# An antibody Fv against a cupin barrel

The surface this antibody covers is part strand, part loop. The strands present hydrophobic side chains among polar and charged ones, and the adjoining loop is rich in serine. The target is a bacterial Cupin 2 conserved barrel domain protein.

Target sequence: MNATTFLDLAEQVTIPEDGTISRTLYQDSGLKVVVFGFAAGQELSEHTSSSPAIMHFIQGEAQVTLGTDRIDARPNTWVHMPAHLPHSIHAKTPVIMLLLLLKGSQ

Starting heavy and light variable domains: VH: EVQLVQSGAEVKKPGSSVKVSCKASGGTFSAARTSWVRQAPGQGLEWMGAIWLVFDSLNYAQKFQGRVTITADESTSTAYMELSSLRSEDTAVYYCARSPPYTPYIAYWGQGTLVTVSS VL: NFMLTQPHSVSESPGKTVTISCTRSSGSIGSNYVQWYQQRPGSAPTTVIYENSKRLSGVPDRFSGSIDSSSNSASLTISGLKTEDEADYYCQSYDGGGGYRVFGGGTKLTVL

Every complex described here is a computed model, and every outcome a prediction rather than a measurement. Residues are numbered sequentially along each chain, not by an antibody convention. Each round is compared with the parent, the best design up to that point.

## Round 1: heavy S57F+L58F

The binder is altered by S57F+L58F in CDR-H2. Heavy Ser57 grazes target Thr48, Ser49 and Ser50, while heavy Leu58 makes a backbone hydrogen bond to that last serine. The predicted grip is greatly loosened, and the parent stays.

The variant cannot be placed reliably on the target. Two rings may crowd the target loop, but neither can be blamed individually.

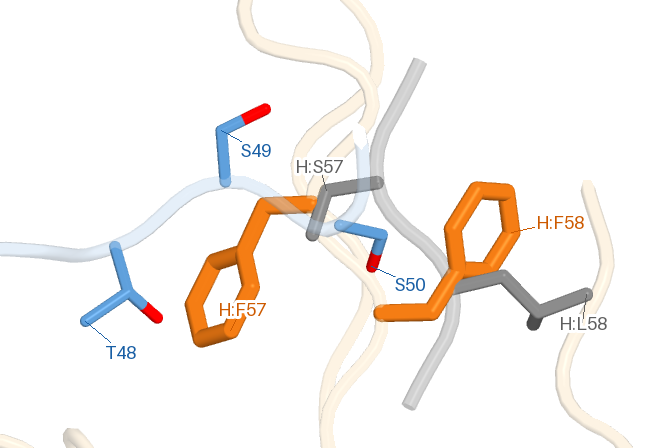
Heavy S57F+L58F beside target Thr48, Ser49 and Ser50, with old side chains gray, new ones orange and target residues blue. These views use one predicted model apiece and draw its polar contacts as dashes; the text follows the consensus of the predictions, so the two can differ.

## Round 2: heavy P104I

Heavy Pro104, in CDR-H3, rests against target Ser45. P104I likely makes the Fv a tighter binder than the parent, and it is carried forward.

Isoleucine lies against the same serine. Elsewhere, heavy Trp52 and Tyr102 gain contact with target Leu44, and heavy Asp56 forms a salt bridge with target Lys32. Removing proline's backbone constraint may let the loops settle more closely.

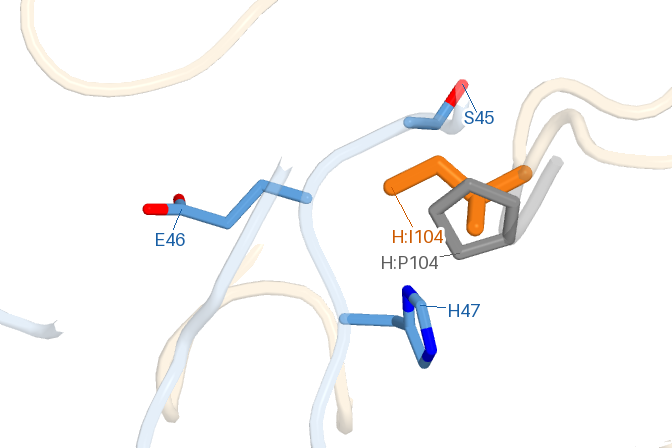
Heavy P104I with target Ser45, Glu46 and His47.

## Round 3: heavy R33Y+V54L

Heavy Arg33, in CDR-H1, has no lasting target contact, and heavy Val54, in CDR-H2, hydrogen-bonds through its backbone to target Lys32. Following R33Y+V54L, the complex shows essentially unchanged predicted binding, so the pair is set aside.

Heavy Tyr33 also finds no partner, while Leu54 keeps the bond and adds packing on target Val34 and Phe36. Either that packing is worth little or the other change offsets it.

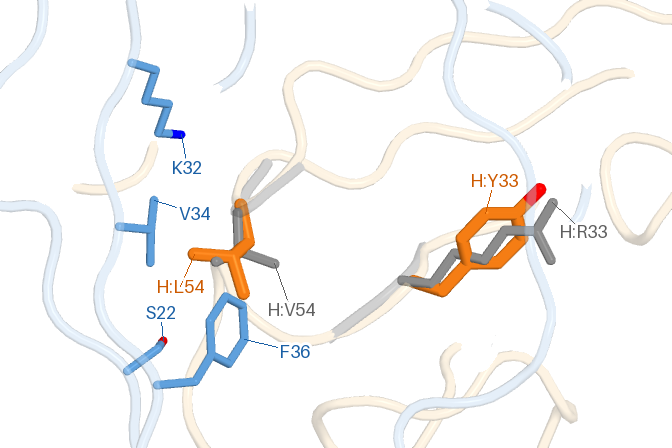
Heavy R33Y+V54L with target Ser22, Lys32, Val34 and Phe36.

## Round 4: heavy V54L

V54L is now assessed alone, replacing the valine whose backbone bonds to target Lys32. The computed verdict is beneficial, and the variant becomes the parent.

Leucine again keeps the bond and reaches target Val34 and Phe36, although heavy Trp52 loses contact with target Leu44. The longer side chain probably buries more hydrophobic surface. By comparison, R33Y appears to cancel this gain in round 3, for reasons the contacts do not reveal.

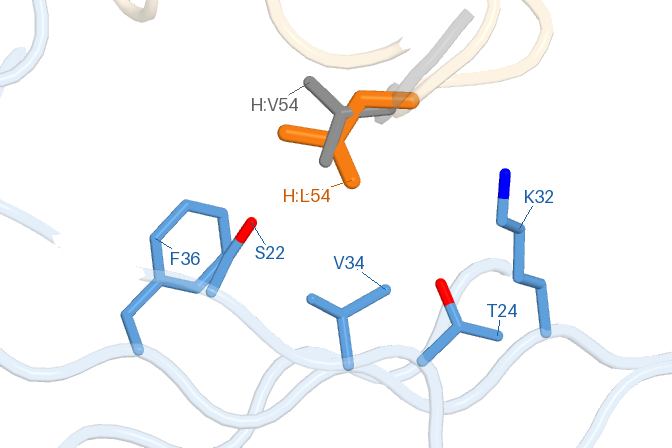
Heavy V54L with target Lys32, Val34 and Phe36.

## Round 5: light N32R+R101A

Under evaluation next is N32R+R101A. Light Asn32, in CDR-L1, only brushes target Glu46, and light Arg101, in CDR-L3, has no stable target contact. The result is predicted to bind more tightly than the parent, and both changes are kept.

Light Arg32 forms a salt bridge with target Glu46, while light Ala101 remains unengaged. Heavy Trp52 regains target Leu44, and heavy Phe55 and Asp56 add backbone bonds to target Ser49 and Ser50, though the aspartate loses target Lys103. The new charge pair is a plausible cause, but the credit cannot be divided.

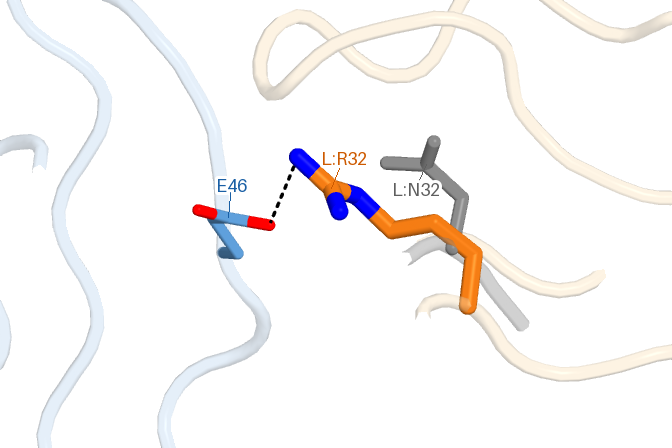
Light N32R with target Glu46.

## Round 6: heavy Y102N

Y102N alters CDR-H3, where heavy Tyr102 lies across target Thr20, Ile21, Ser22 and Phe36. It also hydrogen-bonds to that serine's side chain and backbone, and pairs backbones with target Ser45. The modelled grip is much loosened, and the change is dropped.

Asparagine retains only target Thr20, and heavy Phe55 loses target His47. A small amide evidently cannot cover the surface that the ring spans.

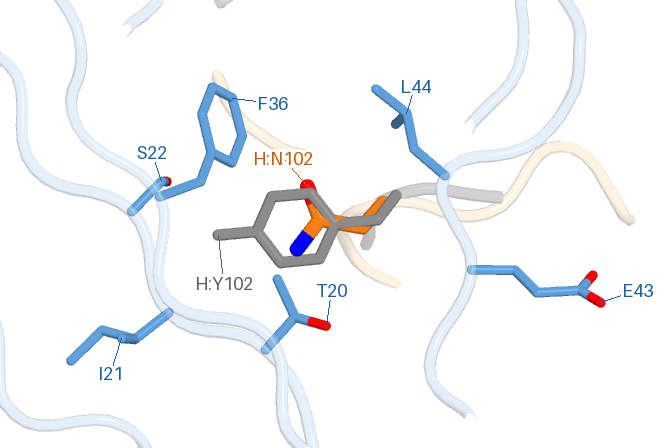
Heavy Y102N with target Thr20, Ile21, Ser22 and Phe36.

## Round 7: heavy F55L

Heavy Phe55, in CDR-H2, sits among target Phe36, Leu44, His47 and Leu99, with a backbone bond to target Ser49. F55L is expected to make a tighter binder, and it joins the parent.

Leucine keeps that bond and the packing on target Leu44 and His47, while heavy Asp56 loses a backbone bond to target Ser50. These reduced contacts do not explain the gain; perhaps the smaller side chain fits with less strain.

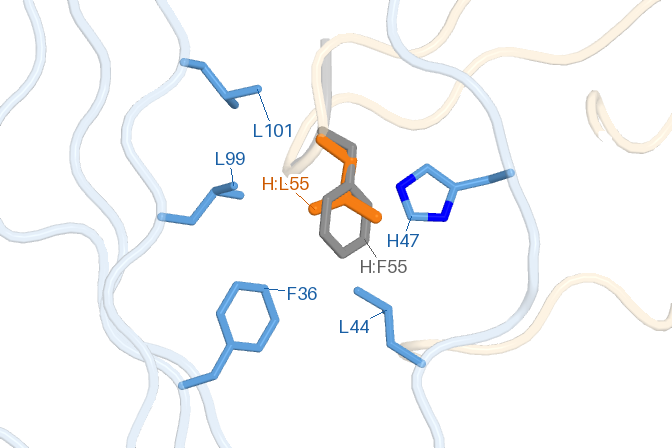
Heavy F55L with target Phe36, Leu44, His47 and Leu99.

## Round 8: heavy L54I

Heavy Leu54 touches target Val34 and Phe36 and bonds through its backbone to target Lys32. Following L54I, the modelled complex shows impaired binding, so leucine stays.

Isoleucine holds only target Val34. Like valine, it branches next to the backbone, which suggests that leucine's more distant branch suits this patch better.

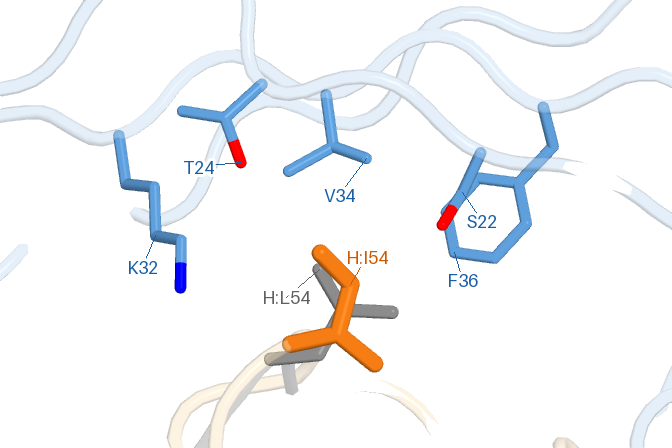
Heavy L54I with target Lys32, Val34 and Phe36.

## Round 9: heavy T103S

T103S removes a methyl group from heavy Thr103, a CDR-H3 residue that skims target Ser45. The predicted effect is inconsequential, and the parent is retained.

Serine makes the same marginal contact, so the methyl seems to contribute little.

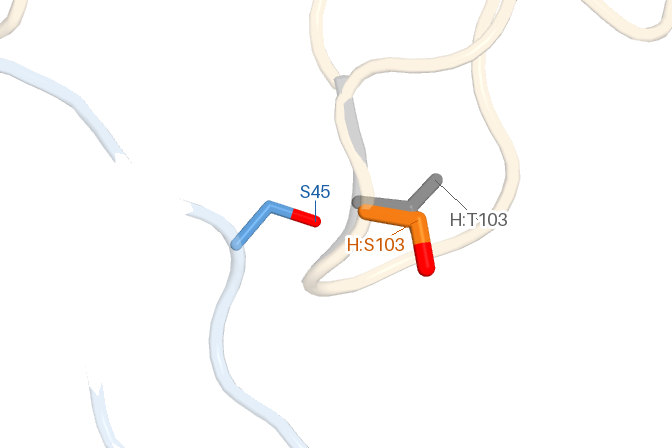
Heavy T103S with target Ser45.

## Round 10: heavy I104T

Here the change is I104T. In the current parent, heavy Ile104 both leans on target Ser45 and makes a backbone hydrogen bond to it. The variant is computed to bind about as tightly, and isoleucine stays.

Threonine preserves both interactions. Unlike proline, both residues have a backbone NH and a freer main chain, which may matter more here than hydrophobicity.

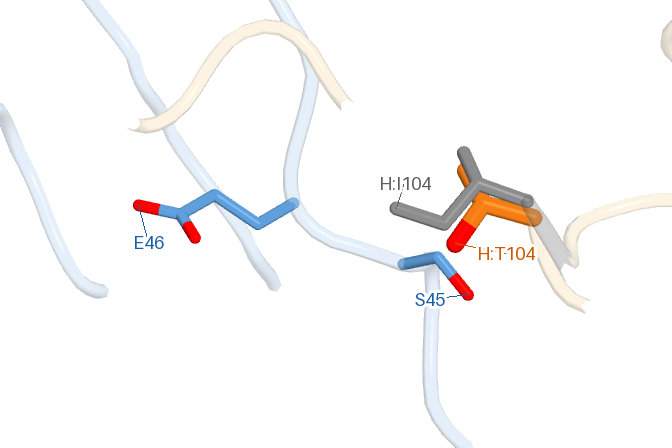
Heavy I104T with target Ser45 and Glu46.

## Round 11: heavy Y102S

The binder is altered by Y102S, replacing a tyrosine that now touches target Leu44 as well as its round 6 partners. The predicted grip is sharply loosened, and tyrosine remains.

Serine keeps target Thr20, Leu44 and the Ser45 backbone pairing, and adds a hydrogen bond to the backbone of target Glu43. That apparently cannot make up for losing target Ile21, Ser22 and Phe36.

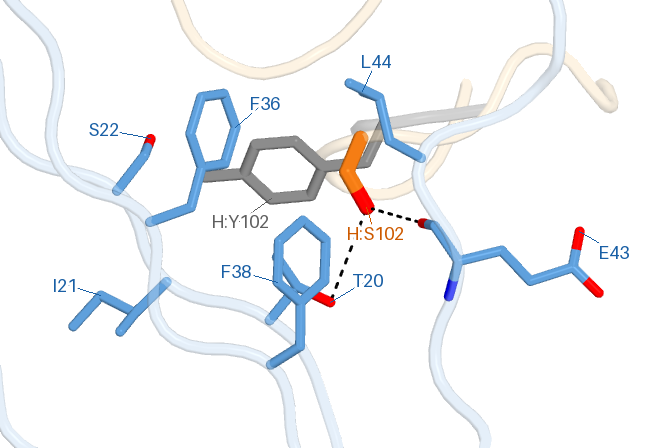
Heavy Y102S with target Thr20, Ser22, Phe36, Glu43 and Leu44.

## Round 12: light G30T

Light Gly30, in CDR-L1, makes no persistent contact with the target. G30T likely leaves the modelled binder neither tighter nor looser, and it is not adopted.

Threonine gains no contact either, presumably because the position lies too far away.

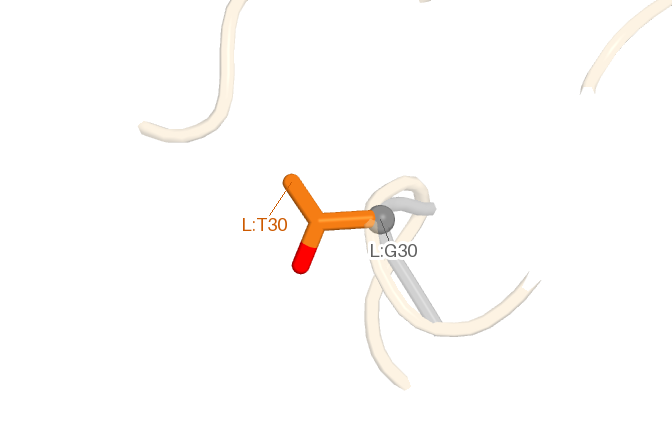
Light G30T, with no target residue near enough to draw.

## Round 13: light Y33N

Light Tyr33, also in CDR-L1, just reaches target Glu43. Following Y33N, predicted binding is about the same, and the parent stands.

Asparagine has no regular partner on the target, suggesting that the ring's glancing contact is dispensable.

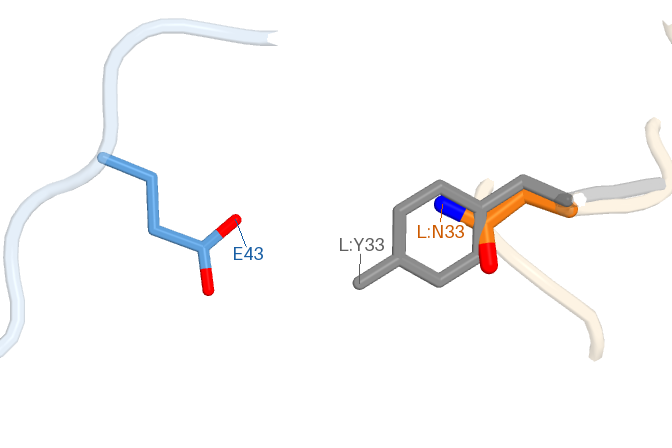
Light Y33N with target Glu43.

## Round 14: heavy Y102W

Y102W replaces the tyrosine that covers target Thr20, Ile21, Ser22, Phe36 and Leu44. The computed verdict is neutral, and tyrosine is kept.

Tryptophan covers all of these except target Ile21. It gives up the bonds to target Ser22, gains one to the backbone of target Thr20 and remains bonded to target Ser45, while heavy Leu54 loses target Phe36. A broad aromatic face with a hydrogen-bond donor seems sufficient.

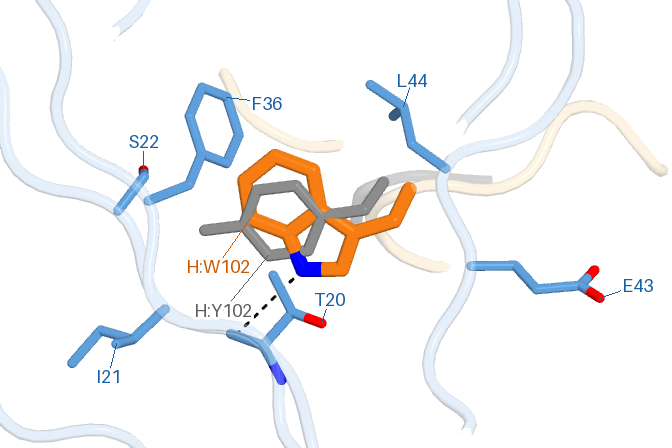
Heavy Y102W with target Thr20, Ser22, Phe36 and Leu44.

## Round 15: heavy S57R+Y102N

The pair under evaluation is S57R+Y102N. Heavy Ser57 now hydrogen-bonds to the backbone of target Thr48, and heavy Tyr102 spans the patch around target Ser22 and Phe36. The result is predicted to be a far looser binder and is discarded.

No dependable bound arrangement emerges. Y102N is very damaging alone in round 6, so the effect of S57R remains unknown.

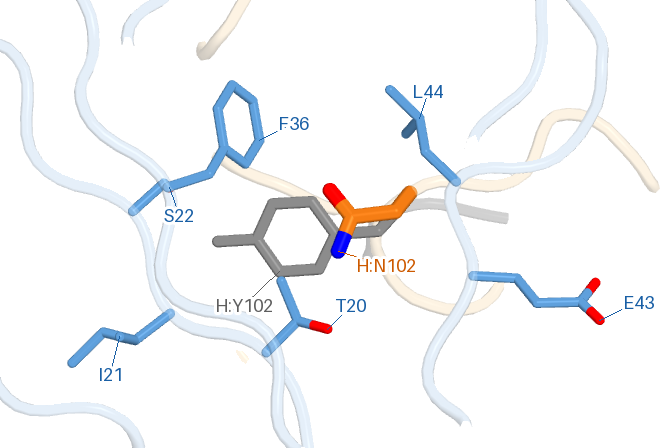
Heavy Y102N with target Thr20, Ser22, Phe36 and Leu44.

## Round 16: light R32D

R32D reverses the charge of light Arg32, the salt-bridge partner of target Glu46. The computed grip is thereby loosened, and arginine stays.

Aspartate makes no lasting contact, and heavy Tyr102 loses its backbone pairing with target Ser45. Lost attraction, perhaps with repulsion between the carboxylates, is the likely cause.

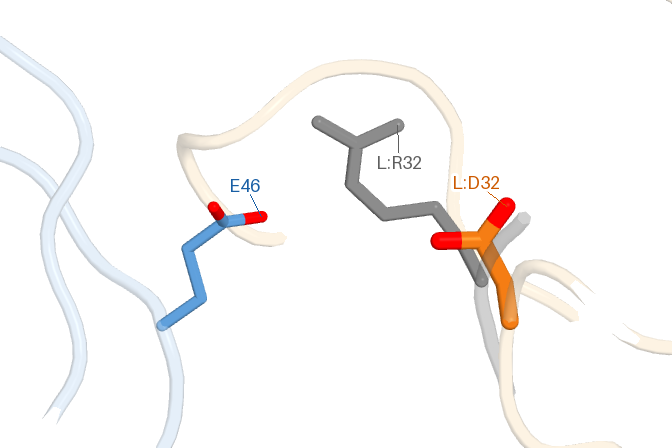
Light R32D with target Glu46.

## The resulting design

The best design carries heavy V54L+F55L+P104I and light N32R+R101A. It is predicted to bind far better than the start, with a confidently modelled interface.

Final sequences: VH: EVQLVQSGAEVKKPGSSVKVSCKASGGTFSAARTSWVRQAPGQGLEWMGAIWLLLDSLNYAQKFQGRVTITADESTSTAYMELSSLRSEDTAVYYCARSPPYTIYIAYWGQGTLVTVSS VL: NFMLTQPHSVSESPGKTVTISCTRSSGSIGSRYVQWYQQRPGSAPTTVIYENSKRLSGVPDRFSGSIDSSSNSASLTISGLKTEDEADYYCQSYDGGGGYAVFGGGTKLTVL

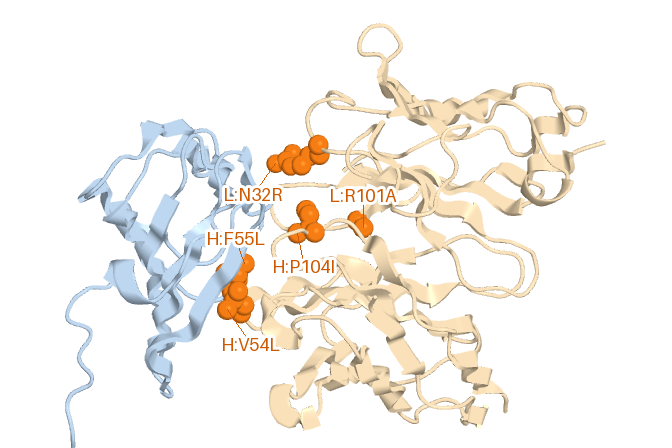
The whole final complex, with the target pale blue, the binder pale orange and side chains that differ from the start as orange spheres.

## What this target wants from a binder

The predictions favor an interface carried mainly by CDR-H2 and CDR-H3. Heavy position 102 needs a large aromatic, tyrosine or tryptophan, over target Thr20, Ser22, Phe36 and Leu44. Leucine is preferred at heavy 54, against target Val34 and Phe36, and at heavy 55, where it shares target Leu44 and His47 with heavy Trp52.

Along the target loop, recognition is largely polar, with heavy residues 55 to 57 hydrogen-bonding to the stretch from target Thr48 to Ser51. The models favor isoleucine or threonine at heavy 104, beside target Ser45, and arginine at light 32, opposite target Glu46. Heavy 103 and light 30 and 33 tolerate the changes tried.

The predictions argue against small polar residues at heavy 102, β-branched ones at heavy 54, proline at heavy 104, paired phenylalanines at heavy 57 and 58, and a negative charge at light 32.